# Editing a nanobody against a transposase domain

The target is a transposase DDE domain protein from Psychrobacter piechaudii, possibly a single domain of it. Its site spans helices, strands and loops, with hydrophobic side chains lying among polar and charged ones. The binder is a 120-residue nanobody.

Target sequence: MGWFYGFKLHAIINHHGELLSIRVTPGNIDDREPLRQRLANDIFGKLFGDRGYVSQDLKDKLFNDFNIDFLCTRQKCSSPFRILCNCNLLTEYKQLHKIWESL

Starting nanobody: QVQLQESGGGLVQPGGSLRLSCAASGSFFRIFESGWYRQAPGKQREQVATIFDDDDTDYADSVKGRFTISRDNAKNTVYLQMNSLKPEDTAVYYCNADALVSDTLVEESWGQGTQVTVSS

Backbone model:
């Protein structure tokens, strides 16, 4: 039996670092759940995230529902403050991810 | 796992040219993004050139007009043509690539580096 410790924050930002969408979940909720719900509803183009968001079902859903090209890096962020990037380039996500983790 | 092997480095006089190659091998579907970085003694590693999934490119200001990045997808190889070389281009050059290892996952890899020395 589990109960959660704290909360997780999930944010989508663009290549300029502007916040596009945000959701807070209990800490015991699957990392991918905000994406299954409404986190990406108004997002278009490409979306990059860390390994915690990997799911073929999510990739298919995001493409079919919103025409989003979703890809994940192999490294997983250990912070409860997670970002995804609505960016054109993987390099942009990597740079923003480094800045985000320094805060 | 993706492995990168650089080649083409060496000693060249100022004004000369070199062509670096970076061959990718291992288990992957294709190279998504790749590029070249360099590190001179006592300095931080810096980006030199990047080629993206859509074949767009990006160059450091210090090499624009002199260096050209290109790739051959059939050989899984990325190239850096370096013309009009200057002593300040002396560094170890590293290949970097992000490869699609599954439909949803990209893996980053680095080469071991190749020395470029520009000296009279």
């Amino acid at each position: 039996m589990g109960w959660f410790y704290g909360f997780k924050l999930h944010a989508i930002i663009n290549h300029h670092g502007e916040l596009l969408s945000i959701r807070v979940t209990p800490g015991n909720i699957d990392d991918r759940e905000p994406l299954r719900q409404r986190l990406a509803n108004d997002i278009f183009g490409k979306l990059f995230g860390d390994r915690g968001y990997v799911s073929q079902d999510l990739k298919d859903k995001l493409f079919n529902d919103f025409n989003i090209d979703f890809l994940c890096t192999r490294q997983k962020c250990s912070s409860p403050f997670r970002i995804l990037c609505n960016c054109n380039l993987l390099t942009e996500y990597k740079q923003l991810h480094k800045i985000w983790e320094s805060l | 796992q993706v492995q990168l092997q650089e080649s083409g480095g060496g000693l060249v006089q100022p004004g000369g040219s070199l062509r670096l190659s970076c061959a990718a091998s291992g288990s992957f579907f294709r190279i998504f993004e790749s590029g070249w970085y360099r590190q001179a003694p006592g300095k931080q590693r810096e980006q030199v050139a990047t080629i993206f999934d859509d074949d767009d490119t990006d160059y450091a200001d210090s090499v624009k007009g002199r260096f050209t990045i290109s790739r051959d997808n059939a050989k899984n190889t990325v190239y850096l043509q370096m013309n009009s070389l200057k002593p300040e281009d002396t560094a170890v050059y590293y290949c970097n690539a992000d490869a699609l290892v599954s439909d949803t996952l990209v893996e980053e890899s680095w080469g071991q580096g190749t020395q470029v020395t520009v000296s009279s």

All structures and binding effects here are inferred by computation, not observed. Numbering is sequential along each chain rather than by an antibody scheme. Each variant is compared with the parent sequence, the best design up to that point.

At the start, the binder's CDR1 and CDR2 meet target Phe48, Leu71 and Leu89 to Thr91. CDR3 forms backbone hydrogen bonds with target Cys72 and Arg74, and salt bridges with target Lys94.

## The CDR3 backbone pairing and the leucine patch

Binding by the p.Thr104Phe variant is predicted to trail that of the parent sequence. Thr104, in CDR3, packs against target Gln56 and Lys59 while its backbone pairs with target Cys72. With phenylalanine, no reliable pose emerges, perhaps because the ring is too bulky for this polar spot.

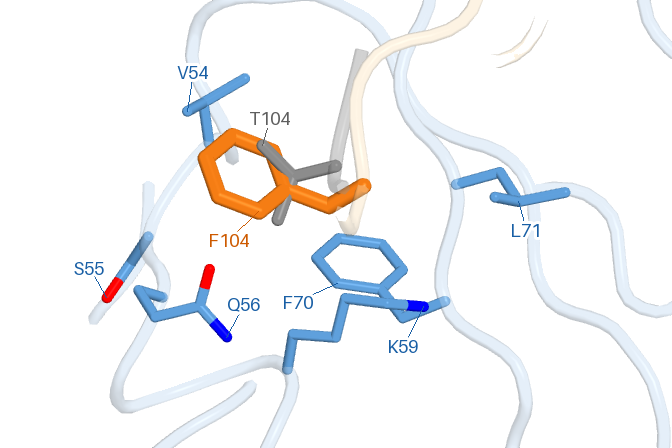
The p.Thr104Phe edit near target Gln56 and Lys59, with the old side chain gray, the new one orange and target residues blue. Dashes in these pictures mark polar contacts in a single prediction; the discussion ignores those that don't recur across predictions.

So here's the deal with the p.Phe32Tyr variant: it is predicted to bind better. This CDR1 ring stays against target Leu71 and Leu90 but leaves Phe48, while binder Val106 picks up target Thr73. The added hydroxyl has no evident partner, so the contacts do not explain the gain. The edit is carried forward.

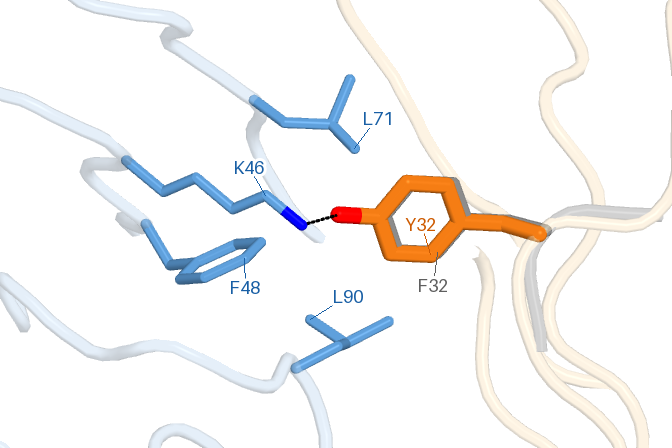
The p.Phe32Tyr edit with target Lys46, Phe48, Leu71 and Leu90.

The p.Tyr32Arg/p.Thr104Ser pair is likely to be highly detrimental to binding, and gives no dependable pose. Arginine puts a charge where a ring lay on target leucines, and serine removes a methyl group beside target Gln56 and Lys59. Either could be responsible.

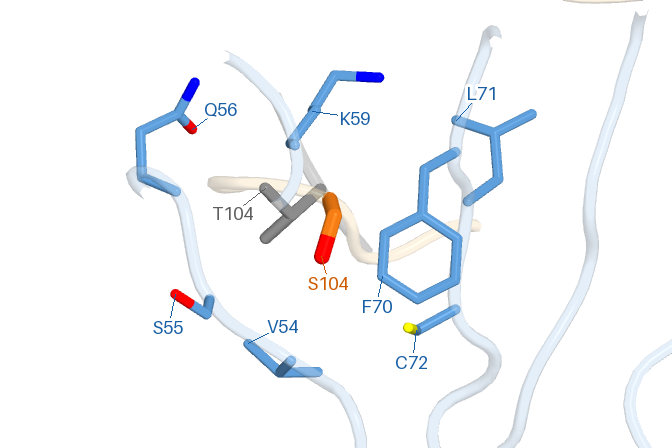
The p.Thr104Ser edit with target Gln56, Lys59 and Cys72.

It would seem that p.Asp103Gly leaves predicted affinity much lower. In CDR3, Asp103 hydrogen-bonds to target Gln56 and rests against Lys59, although the like-charged target Asp60 is close. The glycine variant cannot be placed confidently. Losing the side chain and loosening the loop may outweigh any relief from repulsion.

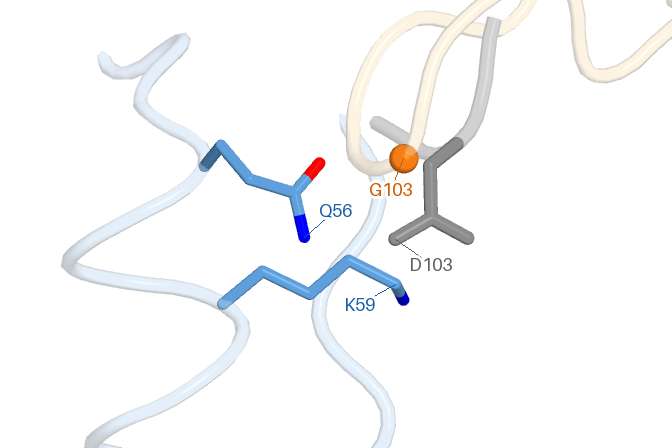
The p.Asp103Gly edit with target Gln56 and Lys59.

## CDR2 and the stretch from target Cys72 to Arg74

There is reason to expect that p.Phe52Met/p.Leu105Phe makes binding much weaker. Phe52, in CDR2, lies on target Leu89, and Leu105, in CDR3, covers target Cys72 to Arg74. One site loses a rigid ring and the other gains one. With no convincing pose, their effects cannot be separated.

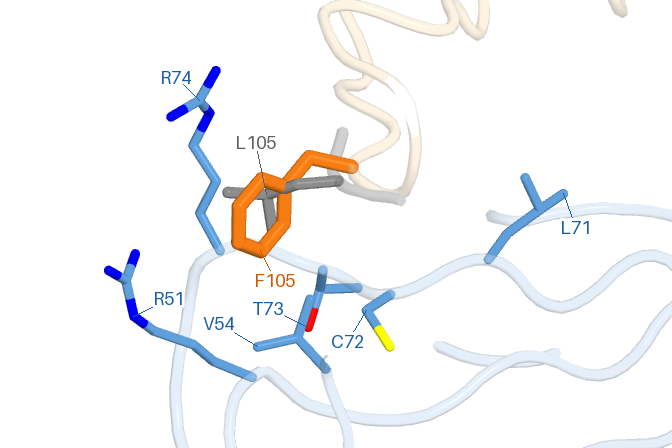
The p.Leu105Phe edit with target Cys72, Thr73 and Arg74.

Binding by the p.Thr104Asn/p.Leu105Asp variant is predicted to fall far behind that of the parent sequence. Aspartate might in principle attract target Arg74, but no settled pose appears. Two polar side chains that favor turns may disturb the backbone pairing with target Cys72.

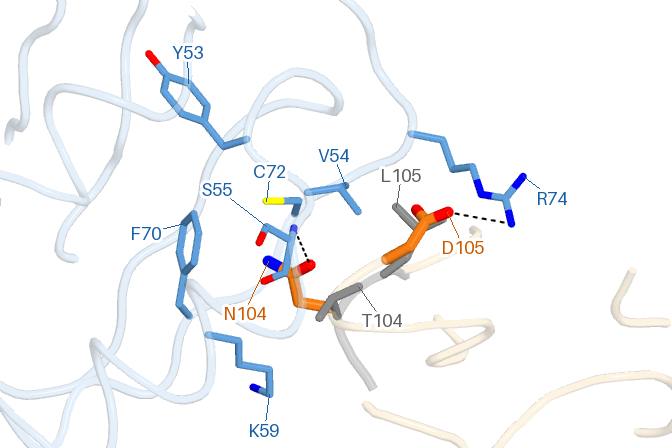
The p.Thr104Asn/p.Leu105Asp edits with target Lys59, Cys72 and Arg74.

The p.Leu105Thr/p.Val106Ile variant is expected to bind the target better. Thr105 touches only Arg74 of the target residues that leucine covered. Ile106 leaves target Thr73 but keeps the packing on Leu71 and Leu90 and the backbone bonds to Cys72 and Arg74. Both new side chains are beta-branched, which may suit an extended strand, though neither edit is tested alone. Both join the parent sequence.

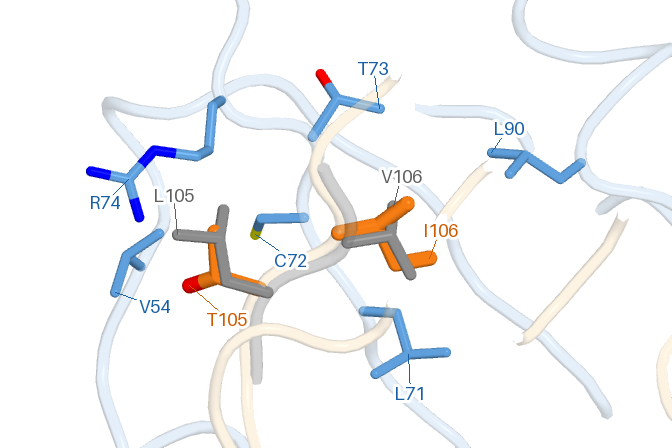
The p.Leu105Thr/p.Val106Ile edits with target Leu71, Cys72, Arg74 and Leu90.

## Polar contacts around target Lys94 and Gln56

Relative to the parent sequence, p.Asp98Glu/p.Thr104Asn is likely to be very damaging to binding. Asp98, in CDR3, packs on target Leu90 and forms a salt bridge with Lys94. Glutamate keeps the charge but lengthens the reach, while asparagine removes the beta-branching at 104. The pose becomes uncertain, and either edit could be the cause.

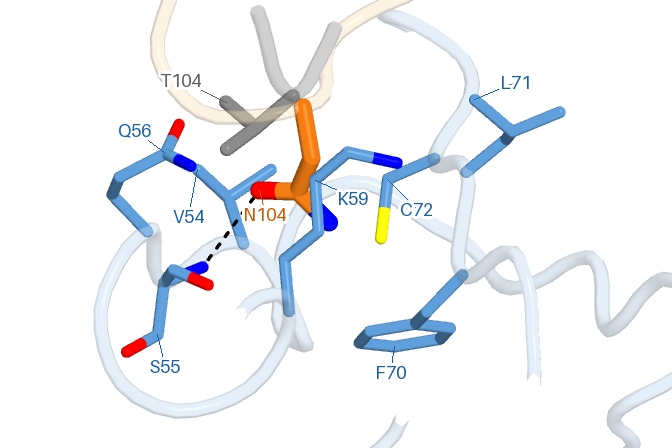
The p.Thr104Asn edit with target Gln56, Lys59 and Cys72.

It would seem that p.Glu33Gln/p.Asp103Glu leaves computed affinity far lower. Glu33, in CDR1, hydrogen-bonds to the backbone of target Leu90 and Thr91 and to the Thr91 side chain. Glutamine removes its charge, while Glu103 extends the acid facing target Gln56. Without a trustworthy pose, the loss cannot be assigned to either.

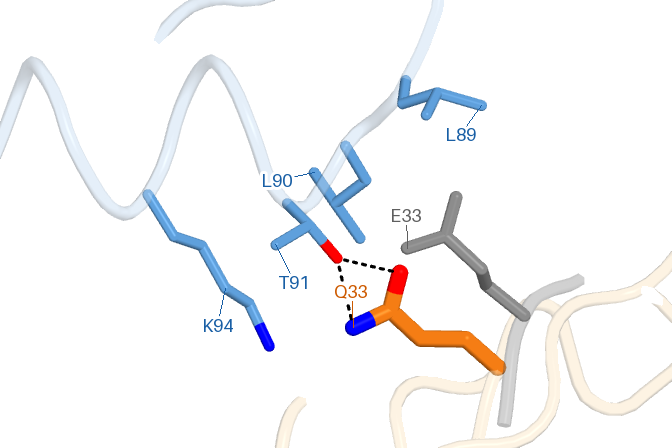
The p.Glu33Gln edit with target Leu90, Thr91 and Lys94.

## Side chains facing target Leu71, Gln56 and Arg74

There is reason to expect that p.Tyr32Leu makes binding far weaker. In the current parent sequence, Tyr32 lies against target Phe48, Leu71 and Leu90. Leucine holds no lasting contact, although binder Ile106 now reaches target Phe48. Hydrophobicity alone seems insufficient here, and the ring's breadth probably matters.

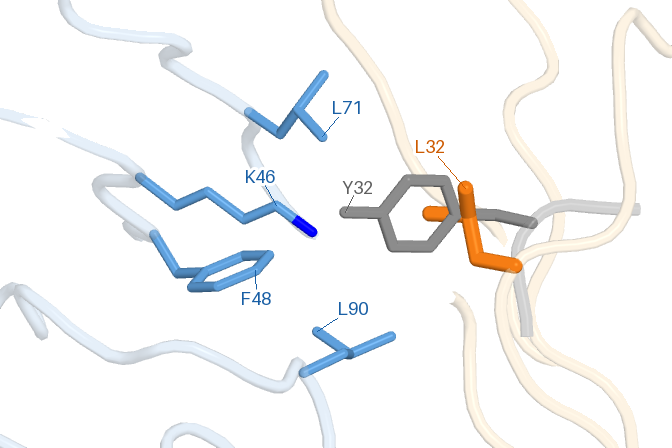
The p.Tyr32Leu edit with target Phe48, Leu71 and Leu90.

Binding by the p.Asp103Glu/p.Thr105Met variant is predicted to trail that of the parent sequence. Glu103 keeps the hydrogen bond to target Gln56 but leaves Lys59, and Met105 reaches target Arg51 and Val54 as well as Arg74. Binder Glu33 loses its bond to the target Thr91 backbone. The wider contact at 105 may not repay these losses.

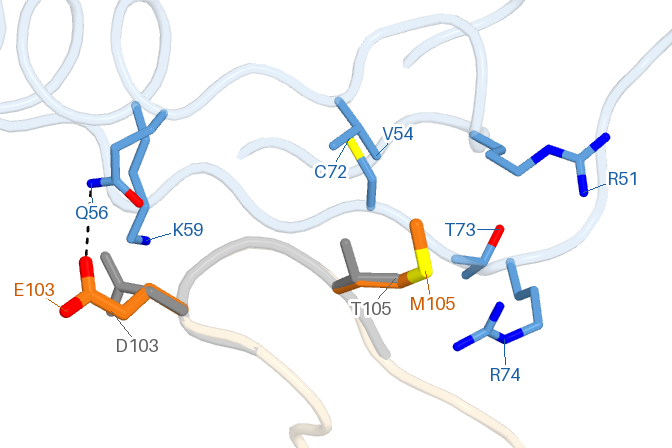
The p.Asp103Glu/p.Thr105Met edits with target Arg51, Val54, Gln56 and Arg74.

So here's the deal with p.Asp103Ser/p.Ile106Asn: it is predicted to bind far worse, and no firm pose is found. Serine removes the charge near target Lys59. Asparagine brings an amide against target Leu71 and Leu90, where shedding water without gaining a hydrogen bond would be costly. Both edits may contribute.

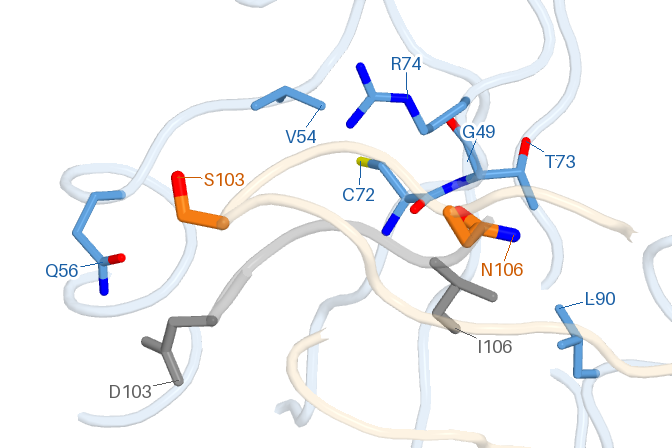
The p.Asp103Ser/p.Ile106Asn edits, laid onto the parent sequence's pose, with target Gln56, Cys72 and Leu90.

On its own, p.Thr104Ser is likely to be strongly detrimental to binding. Serine keeps the backbone bond to target Cys72 and the contact with Lys59 but loses Gln56, and binder Glu33 comes away from target Leu90. Since neither larger nor smaller replacements have helped, threonine's compact branch may both fill the space and steady the strand.

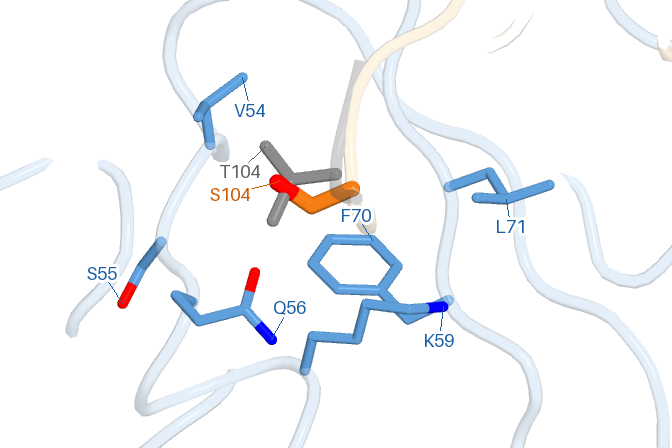
The p.Thr104Ser edit with target Val54, Gln56 and Lys59.

## Target Leu89 and the flanks of CDR3

It would seem that p.Phe52Met alone leaves predicted affinity much lower. Methionine still touches target Leu89, but binder Glu33 loses its bond to the target Thr91 backbone. The phenyl ring may help position neighboring CDR1 in a way that a flexible chain cannot.

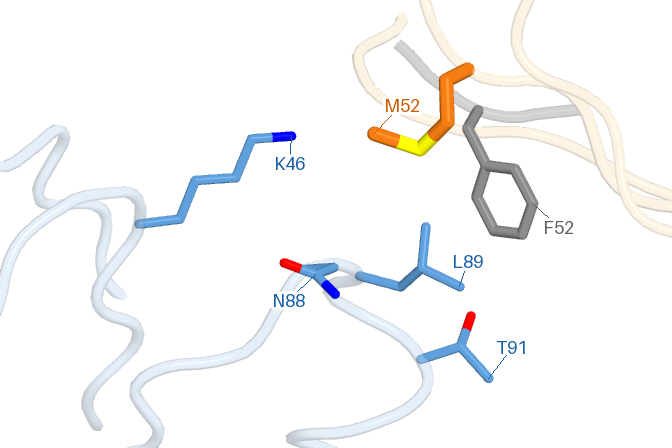
The p.Phe52Met edit with target Asn88, Leu89 and Thr91.

There is reason to expect that p.Leu100Arg/p.Val101Ala makes binding much weaker. In CDR3, Leu100 packs on target Leu71, and Val101 just grazes target Arg74. The variant has no credible pose. A charge against Leu71 is a plausible cause, though the smaller alanine could also alter the loop.

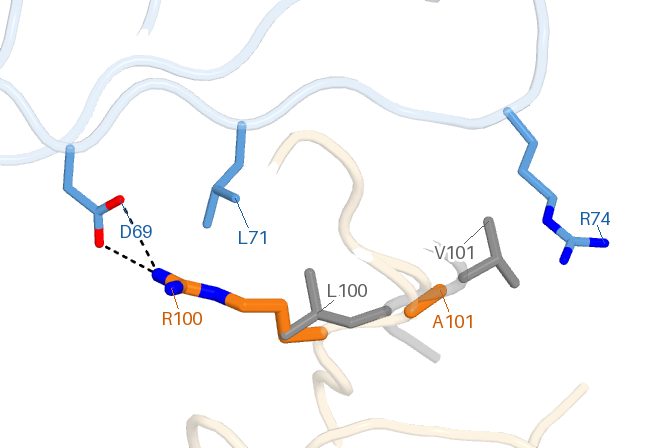
The p.Leu100Arg/p.Val101Ala edits with target Asp69, Leu71 and Arg74.

Binding by the p.Phe52Leu variant is predicted to fall far short of that of the parent sequence. Leucine also keeps contact with target Leu89, yet binder Glu33 loses both its packing on target Leu90 and its bond to the Thr91 backbone. Again, the ring seems to support a neighbor.

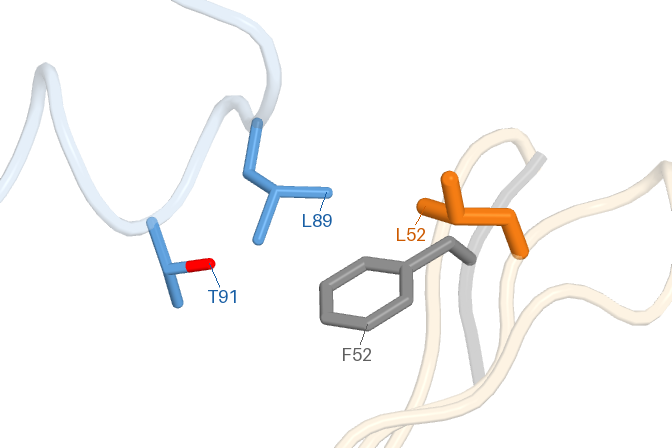
The p.Phe52Leu edit with target Leu89 and Thr91.

The p.Glu107Gln variant is expected to bind much worse. Glu107, in CDR3, lies against target Arg74, and the glutamine variant cannot be placed with confidence. The two side chains have nearly the same shape, which suggests that negative charge matters beside this arginine.

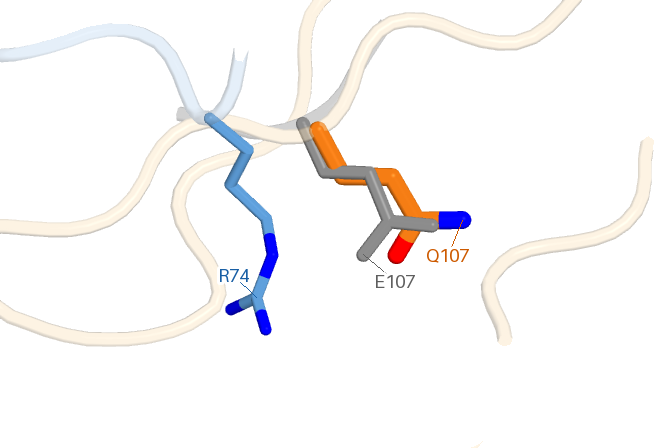
The p.Glu107Gln edit, laid onto the parent sequence's pose, with target Arg74.

## CDR1 and CDR2 beside target Leu89

Relative to the parent sequence, p.Phe29Arg/p.Glu33Gln is likely to benefit binding. Position 29, in CDR1, has no persistent target contact before or after. Gln33 leaves target Leu90 and Thr91 to hydrogen-bond with target Lys46 and the Asn88 backbone. Binder Tyr32 trades target Leu90 for packing on Lys46 and a hydrogen bond to Asp69, and binder Asp53 gains a salt bridge with Lys46. Binder Asp98 loses its bridge to target Lys94, and binder Asp103 no longer packs on target Gln56.

An amide can donate to a backbone carbonyl, which may favor this new arrangement. Still, Gln33 fared poorly alongside Glu103, and Arg29 is never tested alone, so the credit belongs to the pair. Both edits are carried forward.

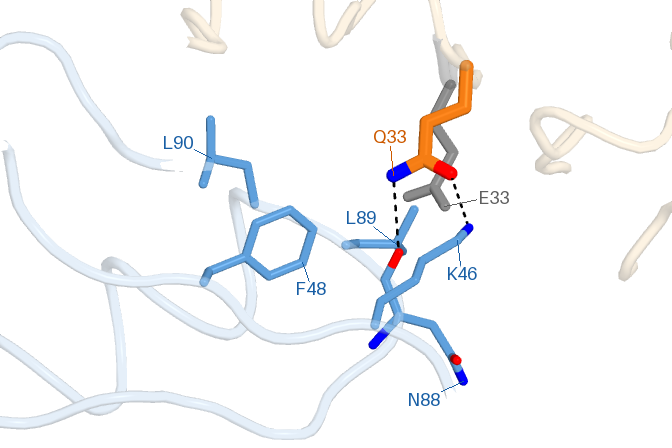
The p.Glu33Gln edit, with the old binder laid onto the new pose, near target Lys46, Asn88 and Leu90.

It would seem that p.Phe52Trp leaves predicted affinity lower. Where phenylalanine packs on target Leu89, tryptophan only brushes Lys46, Asn88 and Leu89. Binder Gln33 loses both hydrogen bonds, and binder Asp53 its salt bridge. The larger ring may crowd this network, so size appears to matter as well as aromaticity.

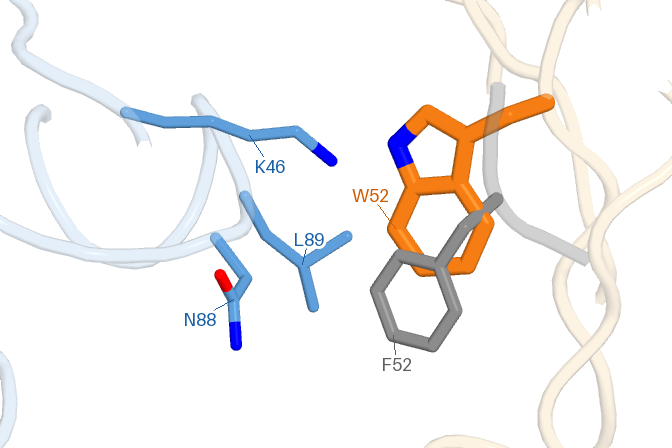
The p.Phe52Trp edit with target Lys46, Asn88 and Leu89.

## The whole interface

The best design carries p.Phe29Arg/p.Phe32Tyr/p.Glu33Gln/p.Leu105Thr/p.Val106Ile. It is predicted to bind far better than the starting nanobody, with moderate confidence in the modelled interface.

Final nanobody: QVQLQESGGGLVQPGGSLRLSCAASGSFRRIYQSGWYRQAPGKQREQVATIFDDDDTDYADSVKGRFTISRDNAKNTVYLQMNSLKPEDTAVYYCNADALVSDTTIEESWGQGTQVTVSS

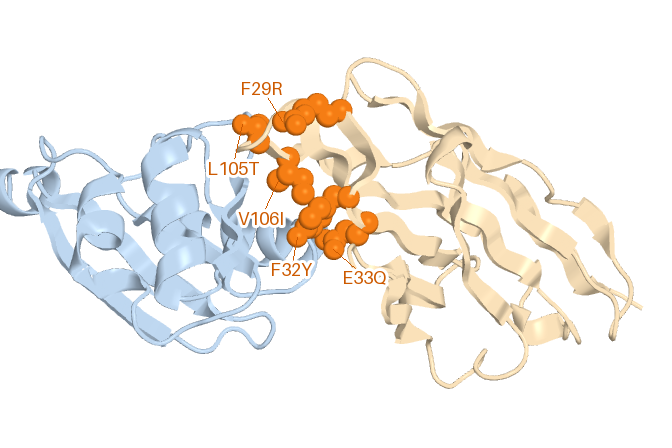
The final complex, with the target pale blue, the binder pale orange and side chains that differ from the start as orange spheres.

The predictions favor a CDR3 whose backbone pairs with target Cys72, with threonine at 104 and, as a pair, Thr105 and Ile106. Binder Leu100 and Ile106 supply hydrophobic cover for target Leu71, and Ile106 also reaches Phe48 and Leu90. Acids at 107 and 108 meet target Arg74 and Lys94, although 108 is never varied.

In CDR1 and CDR2, the predictions favor tyrosine at 32, between target Leu71, Lys46 and Asp69, and phenylalanine at 52, on target Leu89. Gln33, introduced with Arg29, joins binder Asp53 in engaging target Lys46.

They disfavor leucine at 32, smaller or larger hydrophobic groups at 52, glycine at 103, replacing Thr104 and neutralizing Glu107. Charged or polar side chains against the target's leucine patch also look risky, though that evidence comes only from paired edits.